Interviewer: What is the target?

Designer: A MAE-28990/MAE-18760-like HEPN domain-containing protein from Hyphomonadaceae. The site is mostly helical, mixing acidic side chains with aromatics and arginines. All structures and binding outcomes here come from computation, not measurement.

Interviewer: The target sequence is: MPWVSRPPSPETQVEIDNFNTFRGGFLSSFAQIEFTIGRLLARLNDTPPFKGALESVKFRFESRVDAFENFFSTRAELVDLKEEAEYLCSKIRTTYDLRNFLAHGIVRFDVDTGIFTIRRILPAASDPWREIQIEILSEAVNSHLSEMSLFCQRFMYFAREINDEYQLQF

The starting nanobody is: QVQLVESGGGLVRTGGSLRLSCAASGSTSRRLPVKWYRQAPGLQREWIATIGRGGEAYYASSVEGRFTGSRENEETVYLYLNNLEPEDTAVYYCEVVSFAEMKDYWGQGTQVTVSS

Modelled complex:
Amino acid sequence: MPWVSRPPSPETQVEIDNFNTFRGGFLSSFAQIEFTIGRLLARLNDTPPFKGALESVKFRFESRVDAFENFFSTRAELVDLKEEAEYLCSKIRTTYDLRNFLAHGIVRFDVDTGIFTIRRILPAASDPWREIQIEILSEAVNSHLSEMSLFCQRFMYFAREINDEYQLQF
Amino acid sequence: QVQLVESGGGLVRTGGSLRLSCAASGSTSRRLPVKWYRQAPGLQREWIATIGRGGEAYYASSVEGRFTGSRENEETVYLYLNNLEPEDTAVYYCEVVSFAEMKDYWGQGTQVTVSS
Repeated sequence: MPWVSRPPSPETQVEIDNFNTFRGGFLSSFAQIEFTIGRLLARLNDTPPFKGALESVKFRFESRVDAFENFFSTRAELVDLKEEAEYLCSKIRTTYDLRNFLAHGIVRFDVDTGIFTIRRILPAASDPWREIQIEILSEAVNSHLSEMSLFCQRFMYFAREINDEYQLQF
Repeated sequence: QVQLVESGGGLVRTGGSLRLSCAASGSTSRRLPVKWYRQAPGLQREWIATIGRGGEAYYASSVEGRFTGSRENEETVYLYLNNLEPEDTAVYYCEVVSFAEMKDYWGQGTQVTVSS
């Protein structure tokens, strides 16, 4: 079998580069949200009136999101922020699936359709090697990055408002 | 959309008192924490107080015991400056951060001058 090495065309390389920029920017934005949730939980848990509200740090990300949202749904001091916290946490949960594809998936590009296909293994009880996939249109890549960047900015302003209120110094 | 206006600055003698206000204009749907800063000539801007959404106040050590913050309503907070010293001479600013607007708002500042 002959080995052949072919670089992508200039036009295909631009689309690949745009996708790689999107992947990097998305993962960076999500990591910032993930870290900030953990930092806020730790700081709130050390700050009256919330001191000791958490018995332990949640290891699973989904459980940390749940714990974070619970502060805003159960604490009288935070009830005026409940609707925003619910929106942010709902968006984080729906975004987490895409994050797992971008972090763990193998990517293929079809030049003829302009589709990026991302595949990953997601075990199930009945199929430990289950493969799942998503498709992203090359023309939608920049829109997805912009949406994620704006969402991250909105989350960080929410976090800053909490930080300022309670002097959390995060 | 939101504009902050500080007022209440002026010239006062050592040991005197002033009341600063920070008034938000424009449409907000809720109370926001208000941070107070000051900047003396040639120095960096210094955080001095925060008045929370519920009206609780927090102070930098340099002003604690002399300055008192309070919230009048959703739009207006006060900072009472007591036992003023020449070292308190500065432009005083207020700041709010709004997640709904995704913006950091600053007032124009109000001058406080303390003479000996």

Numbering runs sequentially along each chain, not by antibody convention, and the template means the best design so far.

Take Leu32 to Pro, Phe99 to Tyr, Met102 to Ala and Lys103 to Arg. In CDR3, Phe99 nestles among target Leu81, Glu84, Tyr157, Phe158 and Glu161, Met102 lies alongside, and Lys103 grazes Tyr157. CDR1's Leu32 grazes Glu161.

Designer: The design underperforms in silico. No reliable pose emerges, so contacts cannot identify the cause.

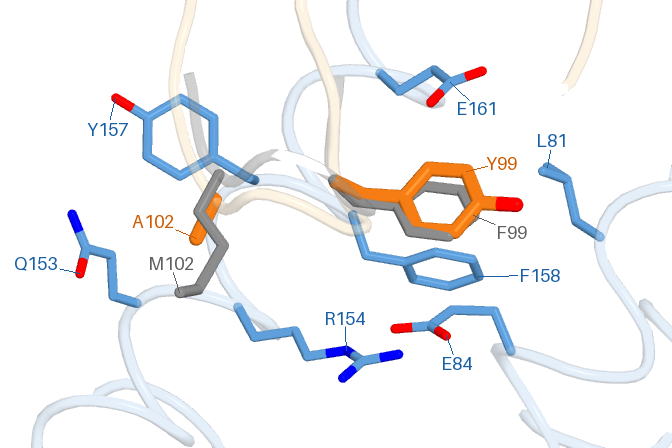
Phe99 to Tyr and Met102 to Ala, old side chains gray and new orange, with target residues including Tyr157 and Phe158 in blue. Only one of the repeated predictions is pictured each time, with dashes for its possible hydrogen bonds; only those that persist from model to model count as bonds in the text.

Interviewer: What about Arg30 to Val, Lys35 to Thr, Phe99 to Val and Asp104 to Ile? Arg30 and Lys35 in CDR1 and Asp104 in CDR3 form salt bridges with target Glu161, Asp164 and Arg160, respectively.

Designer: That is predicted to be severely damaging. The pose is uncertain, plausibly because charge pairing and aromatic packing disappear together.

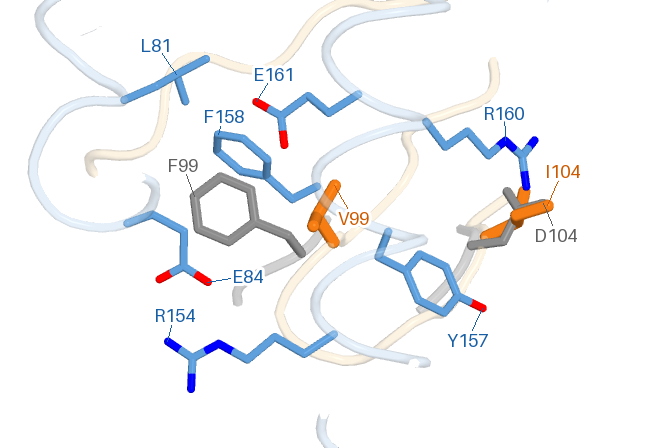
Phe99 to Val and Asp104 to Ile, overlaid on the template pose near target Phe158 and Arg160.

Interviewer: And Arg53 to Asp, Tyr58 to Phe, Phe99 to Trp and Lys103 to Glu? In CDR2, Arg53 pairs with target Asp80 and Glu165, while Tyr58 rests against Gln167.

Designer: They are predicted to destabilize the complex greatly, leaving no dependable pose. Aspartate facing acidic partners may be repelled, though that swap isn't isolated.

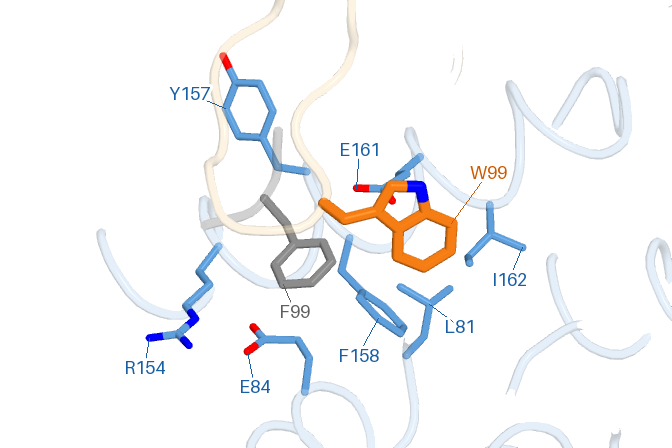
Phe99 to Trp, overlaid on the template pose near target Leu81 and Phe158.

Interviewer: Met102 to Ala alone? The methionine touches target Gln153, Arg154 and Tyr157.

Designer: It outperforms in silico and becomes the template. Alanine still reaches Gln153 and Tyr157, perhaps keeping useful packing without the cost of immobilizing a flexible chain.

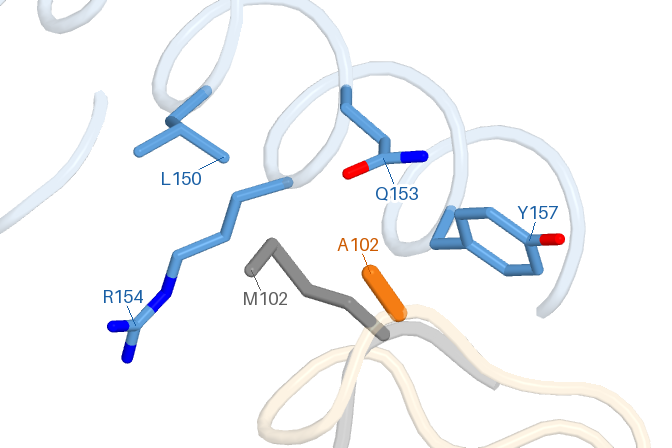
Met102 to Ala beside target Gln153, Arg154 and Tyr157.

Interviewer: Val97 to Tyr? This CDR3 valine sits against target Tyr157 and Arg160.

Designer: The swap is predicted to be damaging. The nanobody repositions, with Tyr97 touching target His144 and hydrogen-bonding to Glu147. The ring may not fit the original space.

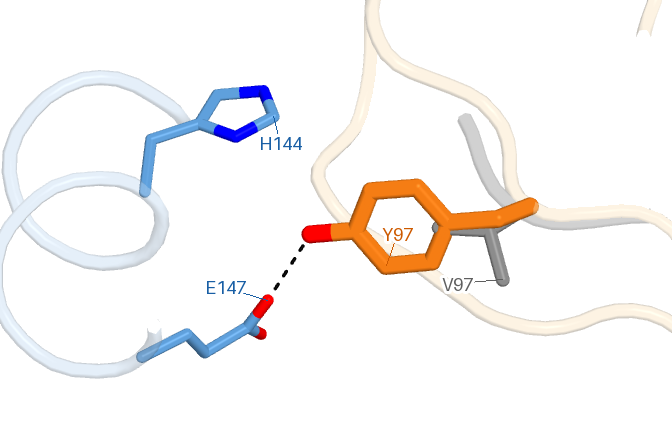
Val97 to Tyr near target His144 and Glu147, with the template overlaid on the new pose.

Interviewer: Lys35 to Arg, Tyr58 to Phe, Val97 to His and Asp104 to Gln? Between them, the originals contact target Tyr157, Arg160, Asp164 and Gln167.

Designer: This underperforms badly in silico, with no trustworthy pose. Extra bulk at 97 or altered charge pairing could contribute.

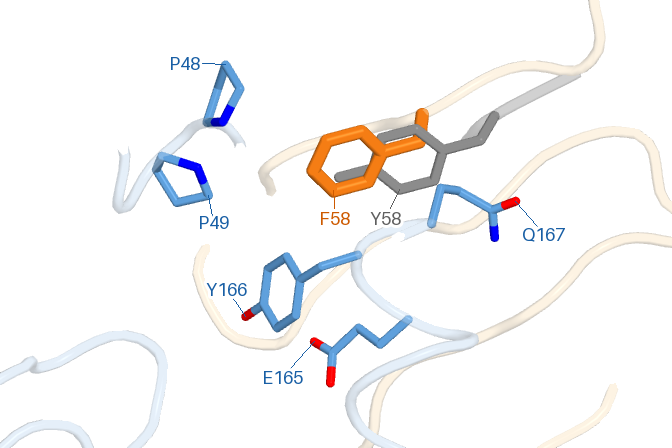
Tyr58 to Phe near target Glu165, Tyr166 and Gln167.

Interviewer: Just Arg30 to His, changing the partner of target Glu161?

Designer: It is predicted to be very damaging, and the pose is unresolved. Histidine, shorter and mostly neutral, probably cannot maintain the salt bridge.

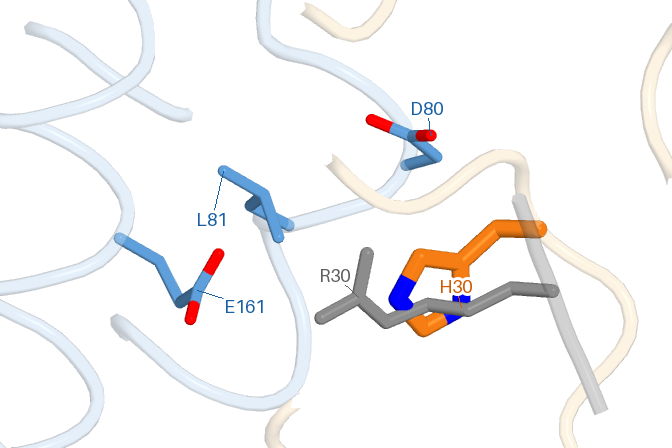
Arg30 to His near target Asp80, Leu81 and Glu161.

Interviewer: Consider Arg30 to Met, Thr50 to Ala, Tyr58 to Asn and Ser98 to Phe. CDR2's Thr50 hydrogen-bonds to target Gln167, and CDR3's Ser98 brushes Tyr157.

Designer: The set is predicted to destabilize the complex severely. Placement is unreliable, perhaps because the holds on Glu161 and Gln167 weaken together.

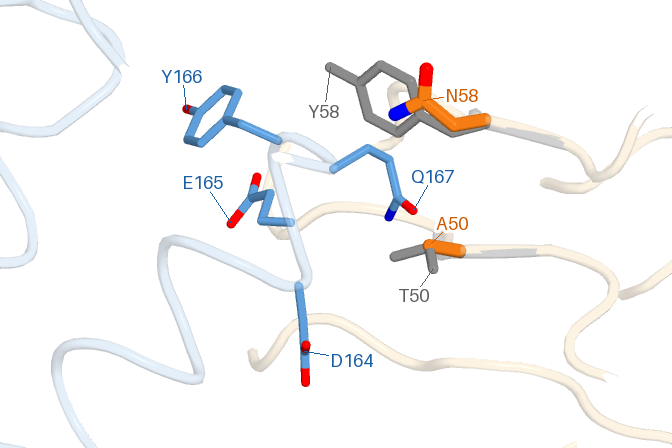
Tyr58 to Asn and Thr50 to Ala, overlaid on the template pose near target Gln167.

Interviewer: Only Tyr58 to Glu, where the ring meets target Gln167?

Designer: That underperforms heavily in silico, without a clear pose. Negative charge likely sits poorly near target Asp164 and Glu165.

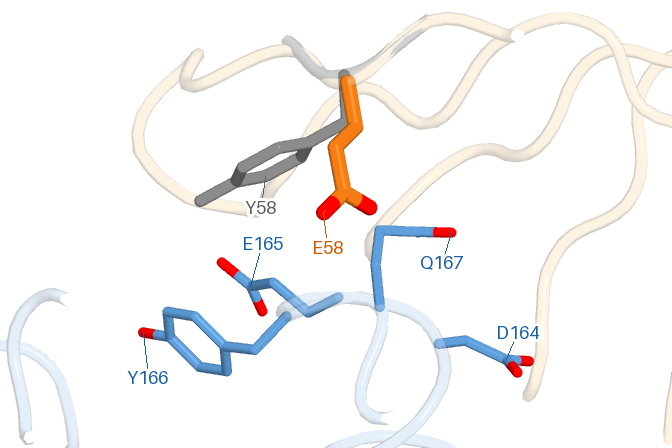
Tyr58 to Glu, overlaid on the template pose near target Asp164, Glu165 and Gln167.

Interviewer: Tyr58 to Asn, Ser98 to Asp, Phe99 to Tyr and Lys103 to Arg? Tyr58 contacts target Gln167, and the others border Tyr157.

Designer: Together they are predicted to be highly damaging. No firm pose explains why, though Asp98 adds an acid near an acidic surface.

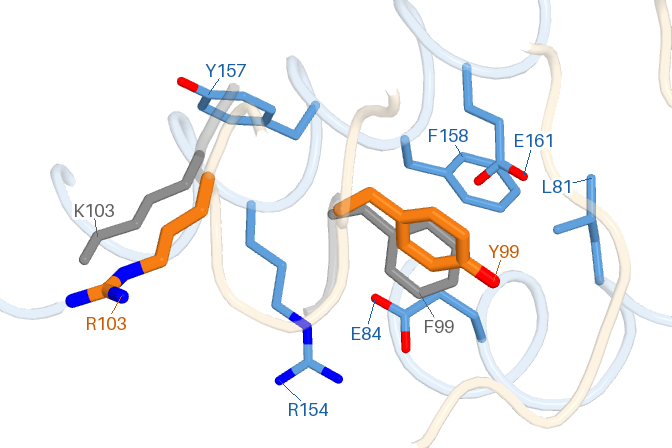
Phe99 to Tyr and Lys103 to Arg near target Tyr157 and Phe158.

Interviewer: Arg30 to Asn, Glu56 to Lys, Lys103 to Trp and Asp104 to Trp? Arg30 and Asp104 hold salt bridges, while CDR2's Glu56 has no lasting contact.

Designer: The design underperforms sharply in silico and finds no convincing pose. Lost bridges and bulky tryptophans are both suspects.

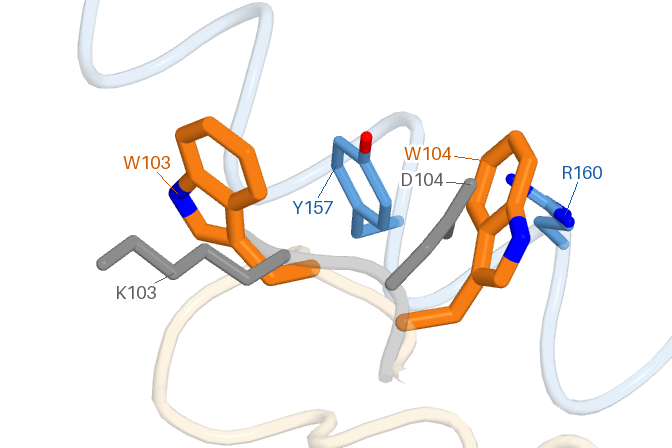
Asp104 to Trp and Lys103 to Trp, overlaid on the template pose near target Tyr157 and Arg160.

Interviewer: Arg30 to Lys, Thr50 to Arg, Glu95 to Asp and Phe99 to Ile? CDR3's Glu95 pairs with target Arg160.

Designer: These are predicted to be tolerated, and the template stays. Lys30 and Asp95 lack steady contacts, but Arg50 bridges to target Glu161 and Glu165, possibly compensating. Ile99 keeps most of the ring's contacts, losing Leu81.

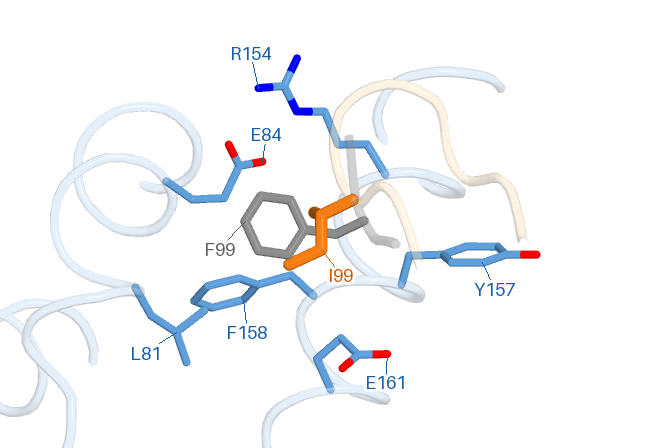
Phe99 to Ile near target Glu84, Tyr157 and Phe158.

Interviewer: Arg53 to Asn? Besides its salt bridges, the arginine touches target Leu81 and hydrogen-bonds to Glu77's backbone.

Designer: It is predicted to be tolerated, without replacing the template. However, the pose changes, putting Asn53 against target Asp97 and Phe101, so this doesn't show that asparagine suits the original site.

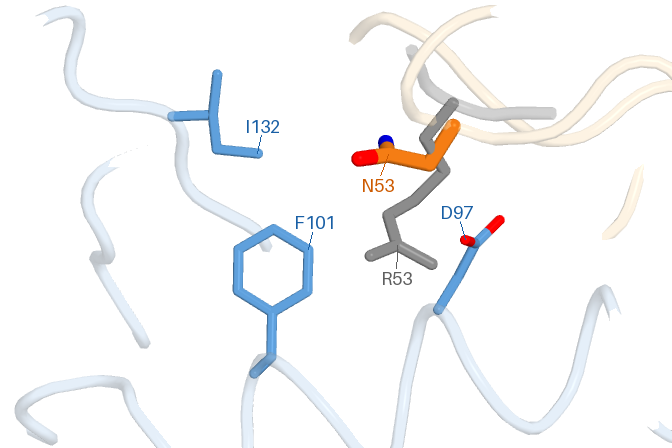
Arg53 to Asn near target Asp97 and Phe101, with the template overlaid on the new pose.

Interviewer: Thr28 to Ile, Gly54 to Gln, Glu56 to Asn and Tyr58 to Asn? CDR1's Thr28, like Glu56, lacks a steady partner. Gly54 skims target Glu165, and Tyr58 leans on Gln167.

Designer: The combination is predicted to be advantageous and becomes the template. Asn56 hydrogen-bonds to Glu165, and Asn58 to its backbone while still touching Gln167, although binder Trp47 and Thr50 lose Gln167. New hydrogen bonds and less negative charge may help, but no swap earns sole credit.

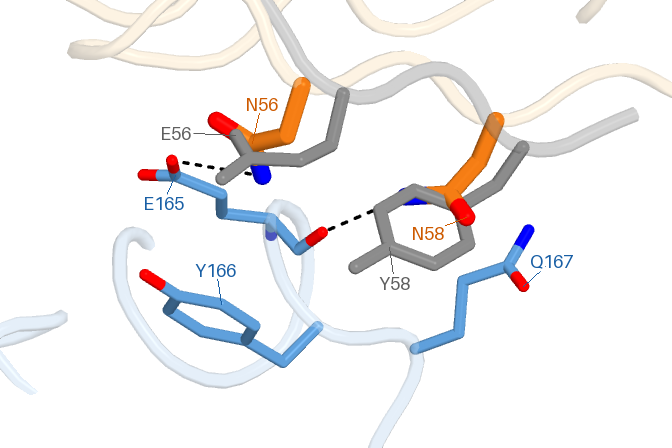
Tyr58 to Asn and Glu56 to Asn beside target Glu165 and Gln167.

Interviewer: Pro33 to Val, Phe99 to Tyr, Ala100 to Arg and Asp104 to Ser? CDR1's Pro33 and CDR3's Phe99 touch target Glu161, Ala100 brushes Arg154, and Asp104 pairs with Arg160.

Designer: They are predicted to stabilize the complex, and all carry forward. Val33 makes a backbone hydrogen bond to Glu161, plausibly using the amide hydrogen proline lacks. Tyr99 preserves the ring's packing, and Arg100 bridges to target Glu84 despite the like-charged Arg154 nearby. These gains apparently outweigh the bridge lost at 104.

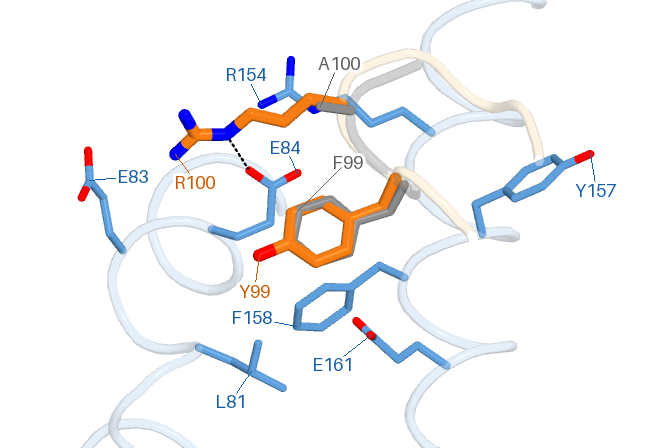
Phe99 to Tyr and Ala100 to Arg near target Glu84, Arg154 and Phe158.

Interviewer: Arg53 to Phe, where the arginine still pairs with target Asp80 and Glu165?

Designer: That is predicted to be strongly damaging. The pose shifts, with Phe53 against target Asp97 and Phe101. Asparagine makes similar contacts and is tolerated, so these don't explain the difference; perhaps this template has more to lose.

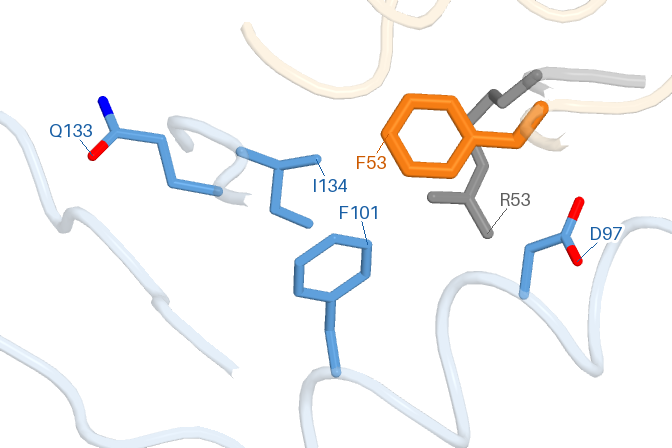
Arg53 to Phe near target Asp97 and Phe101, with the template overlaid on the new pose.

Interviewer: Gly52 to Arg, Arg53 to Leu, Val97 to Leu and Arg100 to Tyr? Gly52 grazes target Glu165, Val97 touches Tyr157, and both arginines hold salt bridges.

Designer: This underperforms in silico. In a different pose, Arg52 pairs with target Glu62 and Asp97, Leu53 meets Phe101, and Tyr100 makes backbone hydrogen bonds with Glu135 and Leu137. Losing both original arginines may release the old site.

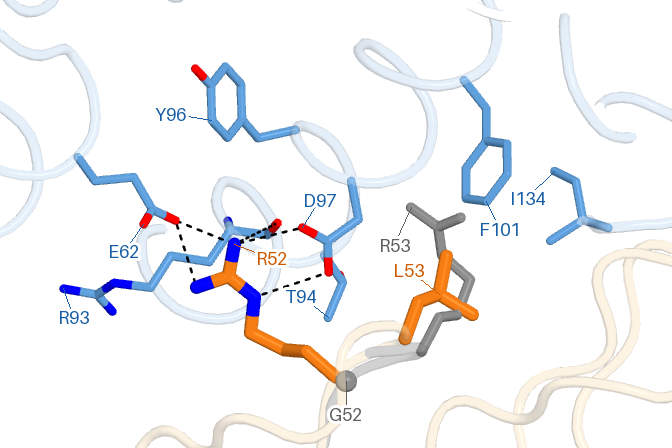
Arg53 to Leu and Gly52 to Arg near target Glu62, Asp97 and Phe101, with the template overlaid on the new pose.

Interviewer: Which design is best overall?

Designer: The one carrying Ile28, Val33, Gln54, Asn56, Asn58, Tyr99, Arg100, Ala102 and Ser104. It far outperforms the start in silico, with moderate confidence in its predicted interface.

Its sequence is: QVQLVESGGGLVRTGGSLRLSCAASGSISRRLVVKWYRQAPGLQREWIATIGRQGNANYASSVEGRFTGSRENEETVYLYLNNLEPEDTAVYYCEVVSYREAKSYWGQGTQVTVSS

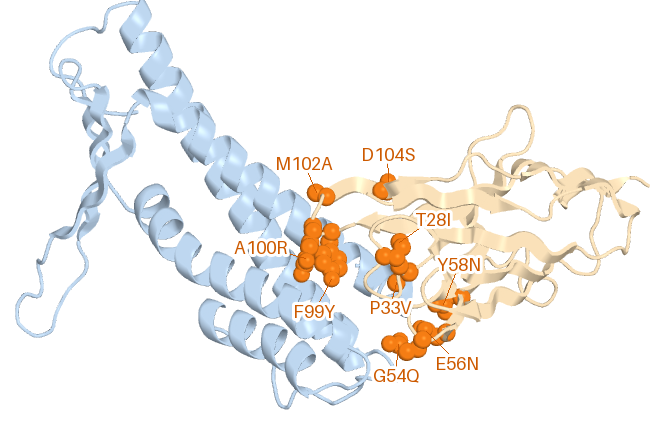
The whole complex, target pale blue and binder pale orange, with side chains that differ from the start as orange spheres.

Interviewer: What does this target want from a binder?

Designer: The predictions favor positive side chains facing its acids: binder Arg30 with Glu161, Lys35 with Asp164, Arg53 with Asp80 and Glu165, and Arg100 with Glu84. Binder Glu95 answers target Arg160. Around target Tyr157, they favor a ring at 99 flanked by small residues at 97 and 102. Valine at 33 and asparagine at 58 add hydrogen bonds, though Asn58 and Tyr99 also appear in underperforming combinations, so context matters. The predictions argue against an acid at 58, bulk at 97, histidine at 30 and hydrophobic replacements at 53.